A site made of two short helical stretches and an extended piece of chain poses two chemical problems at once. The helices present small and nonpolar side chains, to be met by shape, while the extended chain presents backbone groups and acidic residues, to be met by polar partners. Such a site occurs on a LisH domain-containing protein from fungi of the class Agaricomycetes, and the binder set against it was a nanobody. All structures and binding changes described here were predicted by computation, not observed in experiments.

The target sequence, possibly a single domain of the protein: MAVLPGKSSSDPVDGNLAATYTLIYSFLTKHSHTKAAEALKKSAKDVVVLKDNMEVDGPSLDRIVKEWKTLAPK

The starting nanobody: QVQLVESGGGLVQAGGSLRLSCAASGFTVSSNDMYWYRQAPGKEREWVAAILADGGTIRYADSVKGRFTISRDNAKNTVYLQMNSLKPEDTAVYYCNVGIRLGGFLTVFYWGQGTQVTVSA

Predicted complex (target, then binder):
Amino acid sequence: MAVLPGKSSSDPVDGNLAATYTLIYSFLTKHSHTKAAEALKKSAKDVVVLKDNMEVDGPSLDRIVKEWKTLAPK
Amino acid sequence: QVQLVESGGGLVQAGGSLRLSCAASGFTVSSNDMYWYRQAPGKEREWVAAILADGGTIRYADSVKGRFTISRDNAKNTVYLQMNSLKPEDTAVYYCNVGIRLGGFLTVFYWGQGTQVTVSA
Repeated sequence: MAVLPGKSSSDPVDGNLAATYTLIYSFLTKHSHTKAAEALKKSAKDVVVLKDNMEVDGPSLDRIVKEWKTLAPK
Repeated sequence: QVQLVESGGGLVQAGGSLRLSCAASGFTVSSNDMYWYRQAPGKEREWVAAILADGGTIRYADSVKGRFTISRDNAKNTVYLQMNSLKPEDTAVYYCNVGIRLGGFLTVFYWGQGTQVTVSA
């Protein structure tokens, strides 16, 4: 297991989990799953701050799933 | 936890100056793109200034060039907006904003609560 600094936005280990939670939260709010989104927000609070109407730049979860064949290695 | 806290706003006469501060926690200001925005009553939020992570590239909106200066103090993890030659049209709530890169492919934007600047004629 790689040793990562116990640190912020430049550290990839928390970045991947934070990205995953962010993608899921965005999906849930986009599809009006408000109770599930609120539960995720509480569960993820030690990893990433999730907020209503948060601005995210990058692909959505459903776009990643749709395009995974062109993104997957090997 | 990502947190941005703006301060330094207030009431000032036209022609005066204010310095706004944005104290950051949960991330490093030098490693992320930092922005100032403002929103006047009844108007849409507008971009004011940026200081970028890529060695500190600085940009300004045309309406503030020559009057406002963005800077950062990495030791204090704080970004500043020095506002000189203030005009009544600069009256707005000023917001600090950061773009945080997650997993190398997402950027999430976080906002402070804002600080009121009022410029009287």

Residues are numbered sequentially along each chain, not by an antibody scheme. The nanobody's third hypervariable loop, CDR3, made most of the initial contacts. Its Leu102, Phe105 and Leu106 covered a helical patch around the target's Ala19, while its Thr107 and Phe109 formed backbone hydrogen bonds with the target's strand at Asp57 and Glu55. Each design was made from, and compared with, the best so far, called the reference, which at first was the starting nanobody. Every mutation was in the binder.

With serine in place of Arg101, methionine in place of Phe105 and leucine in place of Phe109, the binder lost predicted affinity. Arg101 had no lasting contact, but Phe105 had rested on the target's Ala19, Leu23 and Pro59, and Phe109 had lain against its Glu55. The design could not be placed reliably on the target. Losing the rings may have cost it flat contact surface, though no single mutation could be blamed.

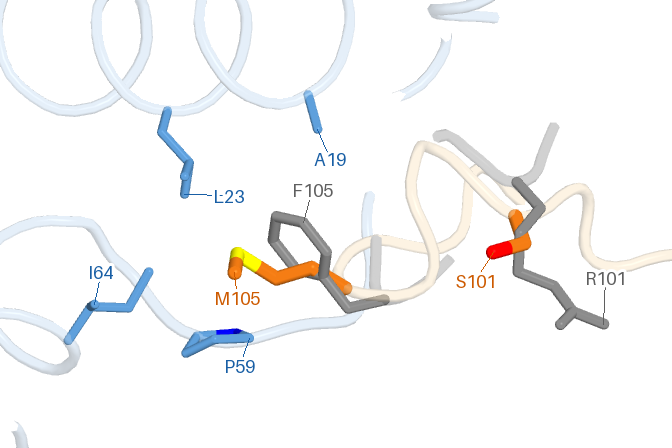
Methionine in place of Phe105 and serine in place of Arg101 near the target's Ala19, Leu23 and Pro59, with old side chains gray, new ones orange and target residues blue. The close-ups each come from a single predicted structure, whose polar contacts are dashed; some don't hold up in repeat predictions, and the text doesn't count them.

For isoleucine in place of Val108, the model returned essentially unaltered binding. Valine had touched Met54 and Val56 on the target's strand side, whereas isoleucine touched the helical Thr22. One nonpolar contact appeared to have been traded for another, and the reference stood.

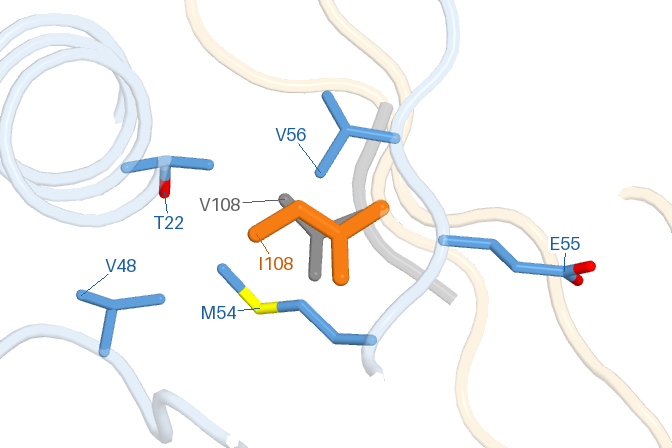
Isoleucine in place of Val108, with the target's Thr22, Met54 and Val56.

As a result of tyrosine in place of Leu106, much of the predicted affinity was lost. Leucine had sat between helix and loop, against the target's Ala19, Thr22, Leu23 and Gly58. No dependable arrangement emerged for the tyrosine design, suggesting that a long, rigid ring with a hydroxyl fitted poorly where a branched hydrocarbon had been.

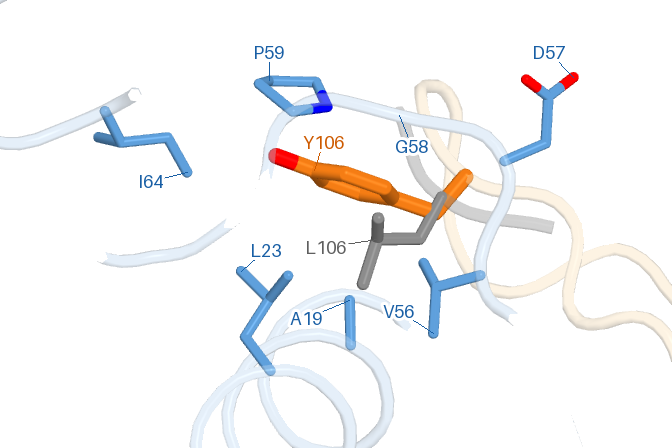
Tyrosine in place of Leu106, with the target's Ala19, Leu23 and Gly58.

The design with proline in place of both Arg101 and Val108, and phenylalanine in place of Tyr110, was modelled to bind far worse and was dropped. Its position on the target was uncertain. Phenylalanine lacks the hydroxyl with which Tyr110 probably bonded to the backbone of the target's Val49, and prolines restrict a loop's backbone, here including a residue between the strand-pairing positions. Either effect could have contributed.

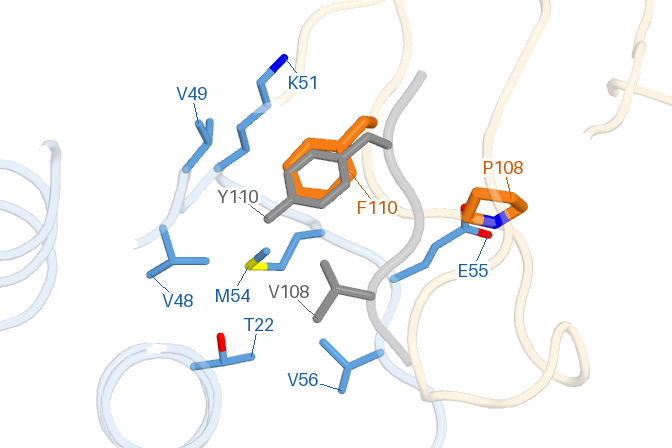
Proline in place of Val108 and phenylalanine in place of Tyr110, laid onto the earlier pose, with the target's Val49, Met54 and Val56.

Put simply, histidine in place of Leu106 was expected to make the binder hold far less tightly. The complex was again poorly defined. Histidine is smaller than tyrosine, so bulk alone seemed an incomplete explanation: both are flat and partly polar, unlike the leucine that had nestled against the target's Ala19 and Leu23.

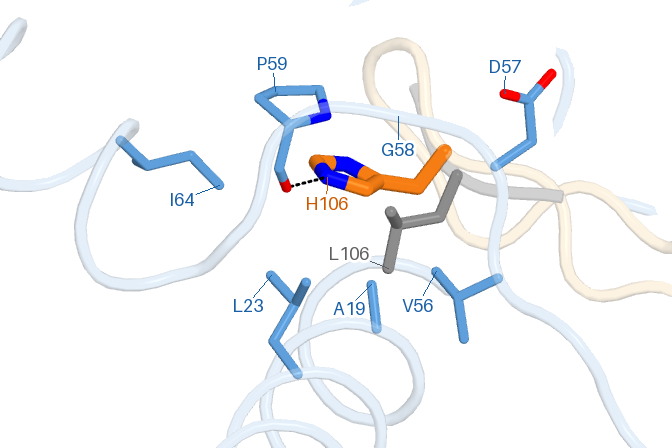
Histidine in place of Leu106, with the target's Ala19, Leu23 and Val56.

Against the reference, serine in place of Phe105 was computed to be far weaker. No reliable binding geometry was found. A short, polar side chain could hardly span the target's Ala19, Leu23 and Pro59 as the phenyl ring had, which implied that covering this nonpolar surface mattered.

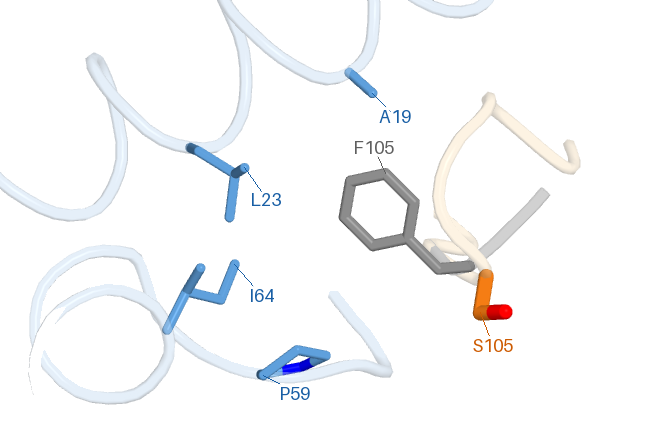
Serine in place of Phe105, with the target's Ala19, Leu23 and Pro59.

With tyrosine in place of Arg101, lysine in place of Leu102 and glutamine in place of Leu106, the binder suffered a large loss of predicted affinity and had no settled position. Leu102 had covered the target's Ala18 and Ala19, next to the surface held by Leu106. Charged or amide groups are costly to strip of water against methyl groups, a plausible cause, although the mutations were not separated.

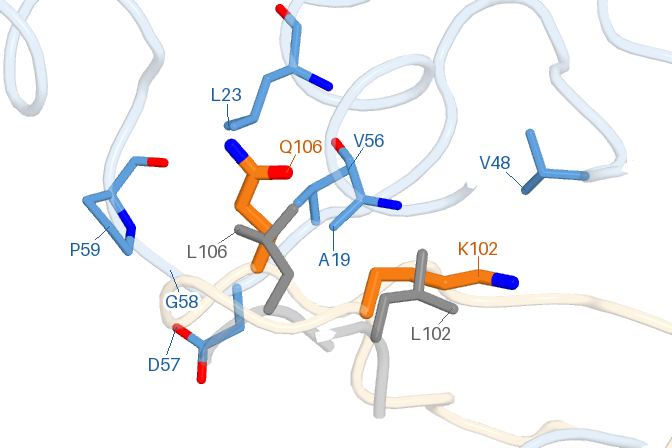
Glutamine in place of Leu106 and lysine in place of Leu102, laid onto the earlier pose, with the target's Ala19, Leu23 and Val56.

For valine in place of Phe109, the model returned impaired binding and an uncertain complex. Valine could in principle keep the backbone hydrogen bond to the target's Glu55, so the loss more likely came from the side chain, perhaps from removing the ring that had lain along that glutamate.

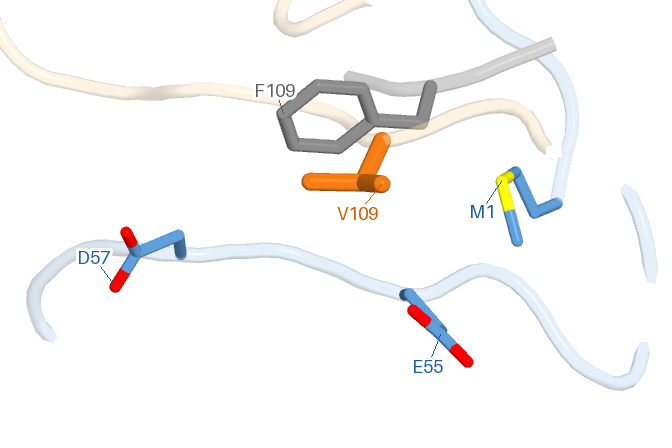
Valine in place of Phe109, with the target's Glu55 and Asp57.

As a result of glutamine in place of both Thr28 and Gly103, together with valine in place of Phe105, predicted affinity fell steeply. Thr28, in CDR1, had no steady contact, while Gly103 had made a backbone hydrogen bond to the target's Gly15. The design could not be located with confidence. Shrinking residue 105 echoed the serine result, but the glutamines may have contributed.

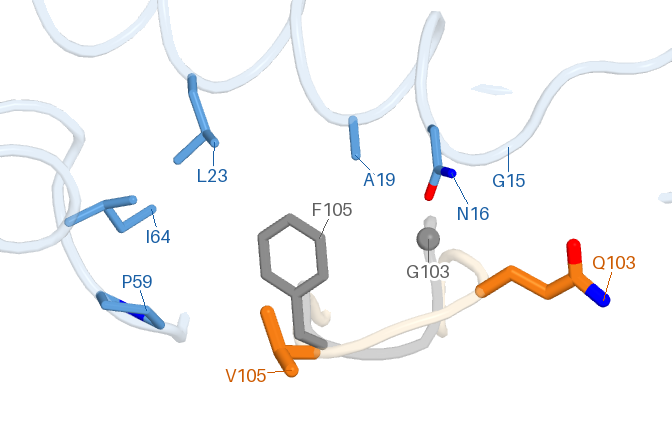
Valine in place of Phe105 and glutamine in place of Gly103, with the target's Gly15, Ala19 and Leu23.

The design with glutamine in place of Asn32 showed no real gain or loss in modelled binding and was not retained. Neither amide at this CDR1 position engaged the target persistently, so the extra methylene presumably had little to act on.

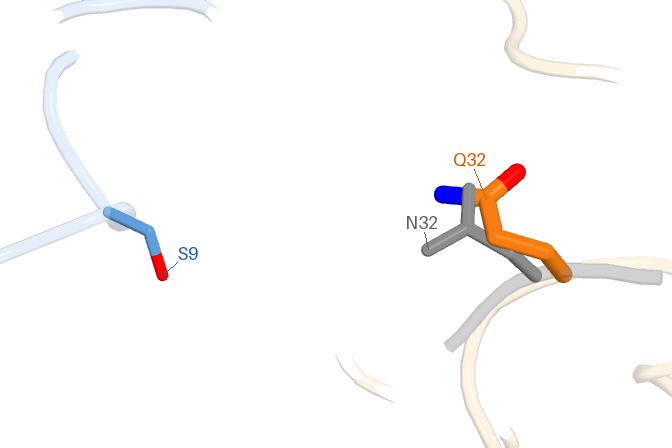
Glutamine in place of Asn32, with the target's Ser9.

In short, phenylalanine in place of both Leu102 and Leu106, with lysine in place of Thr107, was expected to loosen the binder's hold greatly. No trustworthy complex resulted. The leucines had fitted around the target's Ala19, and Thr107 had paired with the backbone of its Asp57. Within the limits of a combined change, the result hinted that even a nonpolar ring was no substitute for leucine.

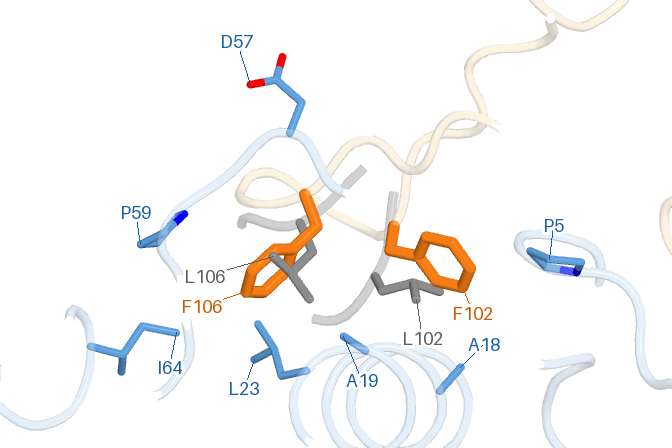
Phenylalanine in place of Leu106 and Leu102, with the target's Ala18, Ala19 and Leu23.

Against the reference, leucine in place of Ile100, lysine in place of Arg101 and isoleucine in place of Thr107 together were computed to be far weaker, with no clear placement. Only Thr107 had been in steady contact, and that was through its backbone, to the target's Asp57. The contacts therefore did not explain the loss; a change in the loop's preferred shape was one possibility.

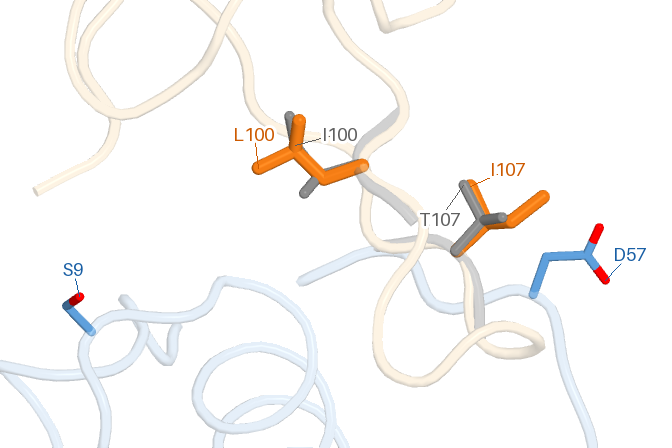
Isoleucine in place of Thr107 and leucine in place of Ile100, with the target's Ser9 and Asp57.

With histidine in place of Leu102, tyrosine in place of Leu106 and alanine in place of Val108, the binder lost much of its predicted affinity and could not be positioned reliably. Side chains facing both the target's helix and its strand had changed. The tyrosine had been very damaging alone, so little could be inferred about its companions.

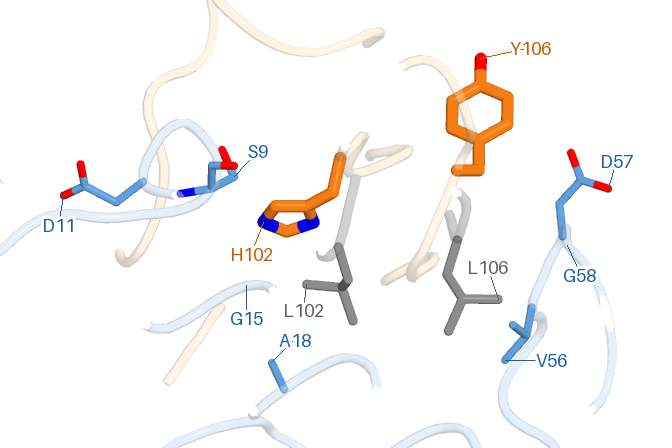
Tyrosine in place of Leu106 and histidine in place of Leu102, laid onto the earlier pose, with the target's Gly15, Ala18 and Val56.

For lysine in place of Arg101, the model returned about the same binding, and the reference was unchanged. The positive charge was conserved, and neither side chain had a regular partner on the target. This pointed to the mutations at 100 or 107 as the likelier trouble in the earlier design that contained this lysine.

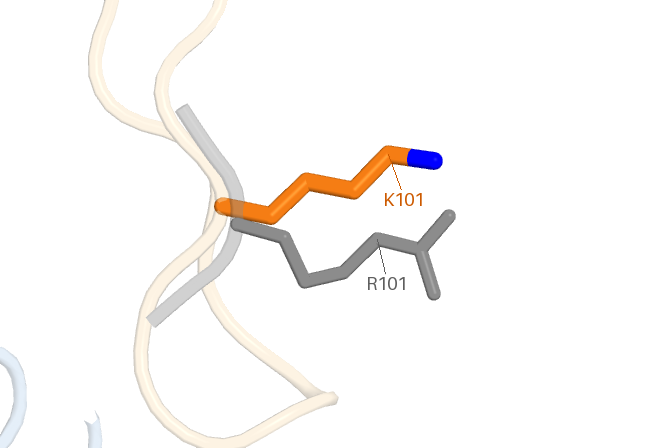
Lysine in place of Arg101, with no target residue near enough to be drawn.

As a result of proline in place of Leu102, predicted affinity dropped sharply, and the complex became ill defined. Proline lacks leucine's reach toward the target's Ala18 and Ala19, and it constrains the backbone next to Gly103. Lost contact and a distorted loop were both reasonable explanations.

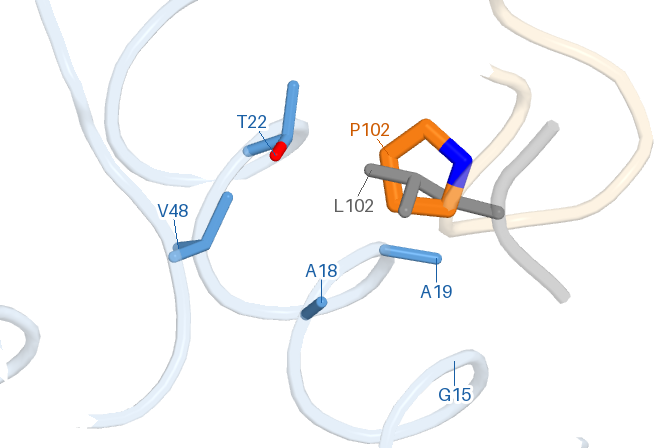
Proline in place of Leu102, laid onto the earlier pose, with the target's Gly15, Ala18 and Ala19.

The design with histidine in place of Phe109 was modelled to bind better and became the reference. Histidine kept the backbone bond to the target's Glu55 and touched its Leu4 instead of lying along the glutamate. The binder also shifted. Its Val2 met the target's Val49 and hydrogen-bonded to Lys51, and its Leu106 reached Val56, while Val108 left Val56 and Trp111 lost its hydrogen bond to Glu55. A polar ring may have suited this acidic edge better than phenylalanine or valine, but the gain could equally have come from the repositioning.

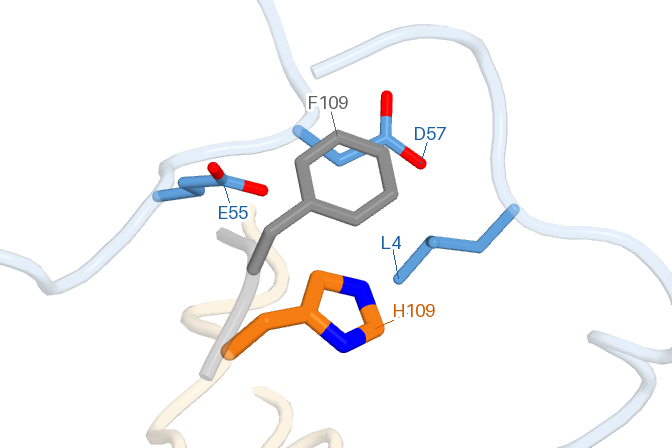
Histidine in place of Phe109, with the target's Leu4, Glu55 and Asp57.

Put simply, isoleucine in place of each of Thr57, Gly103 and Val108 was expected to make the binder hold more tightly, and the three were carried forward with His109. The binder's residue 57, in CDR2, stayed out of steady contact. Gly103 had by now only grazed the target's helix, whereas Ile103 settled against Gly15 and Ala19, whose small size leaves room for a partner's side chain. Ile108 kept the target's Met54 and added Thr22, although the binder's Phe105 lost touch with Ala19 and Leu23. Added nonpolar contact probably helped, but credit could not be assigned, since Ile108 alone had been neutral in the starting nanobody and the others were never isolated.

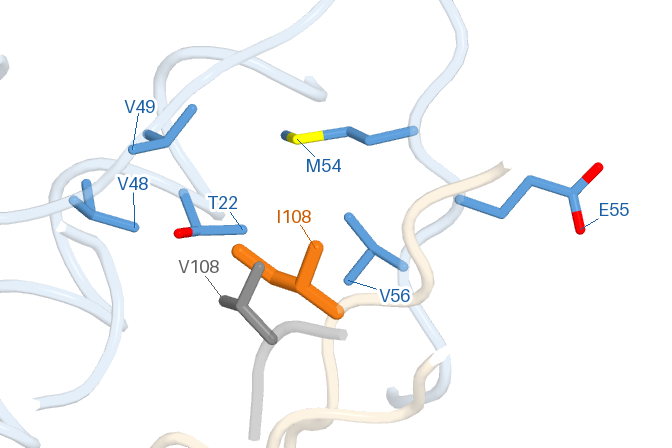
Isoleucine in place of Val108, with the target's Thr22, Met54 and Val56.

Against this new reference, tryptophan in place of Phe105 was computed to be stronger, and it was adopted. Phenylalanine had been touching the target's Pro59 and Ile64; the larger indole kept both and recovered Leu23. Together with the serine result, this suggested that the patch rewarded a broad nonpolar face.

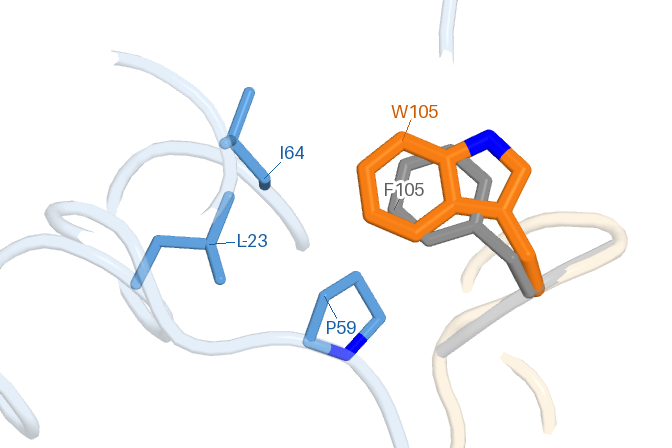
Tryptophan in place of Phe105, with the target's Leu23, Pro59 and Ile64.

With tryptophan in place of Tyr110, the binder lost a great deal of predicted affinity, and the reference stood. Tryptophan still lay against the target's Val49, Lys51 and Met54, but the hydrogen bond to the Val49 backbone disappeared. The binder shifted, and its Val2 lost both the contact with Val49 and the bond to Lys51. Nonpolar contact apparently could not replace a well-placed hydroxyl, although the larger ring may also have forced the shift.

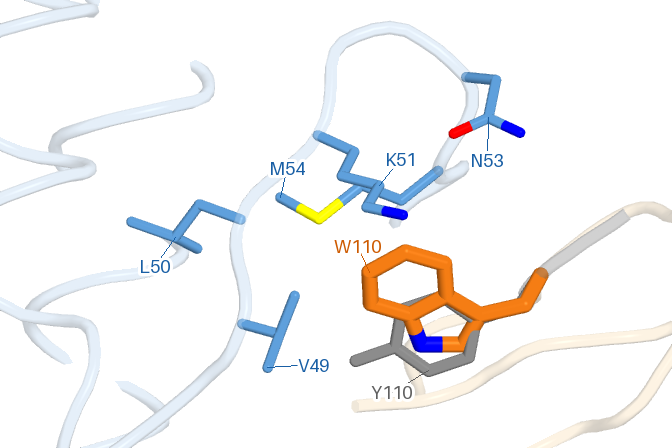
Tryptophan in place of Tyr110, with the old binder laid onto the new pose and the target's Val49, Lys51 and Met54.

The best design overall thus carried Ile57, Ile103, Trp105, Ile108 and His109. It was predicted to bind far better than the starting nanobody, with moderate confidence in the modelled interface. Its framework also took part, with Arg45 forming a salt bridge to the target's Glu55 and Trp111 resting against the same residue.

The final sequence: QVQLVESGGGLVQAGGSLRLSCAASGFTVSSNDMYWYRQAPGKEREWVAAILADGGIIRYADSVKGRFTISRDNAKNTVYLQMNSLKPEDTAVYYCNVGIRLIGWLTIHYWGQGTQVTVSA

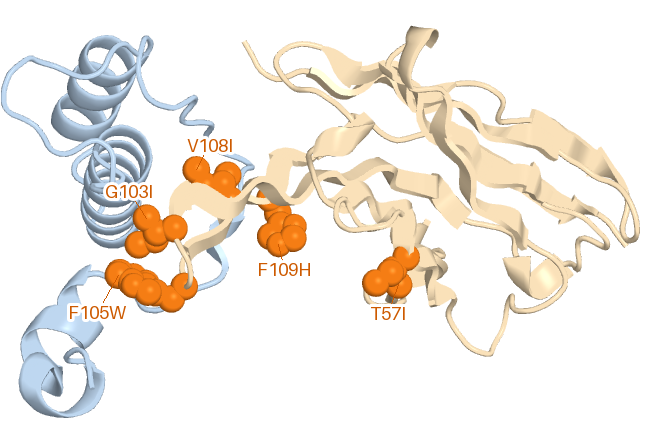
The whole final complex, with the target pale blue, the binder pale orange and the side chains that differ from the start as orange spheres.

For this target, the predictions favored a CDR3 that covered the helical patch with nonpolar side chains while pairing its backbone with the strand. On the patch, that meant leucine at binder positions 102 and 106, around the target's Ala19 and Thr22, and a broad aromatic ring, best tryptophan, at 105 over Leu23, Pro59 and Ile64. Isoleucines at 103 and 108 fitted, though their separate benefit was unproven. Along the strand, the favored binder kept backbone bonds from Thr107 and His109 to the target's Asp57 and Glu55, and its Tyr110 and Val2 held the target's loop at Val49 and Lys51. The predictions weighed against rings or polar groups at 106, proline at 102, small side chains at 105, valine at 109 and tryptophan at 110, while conservative mutations at the noncontacting positions 32 and 101 offered no advantage.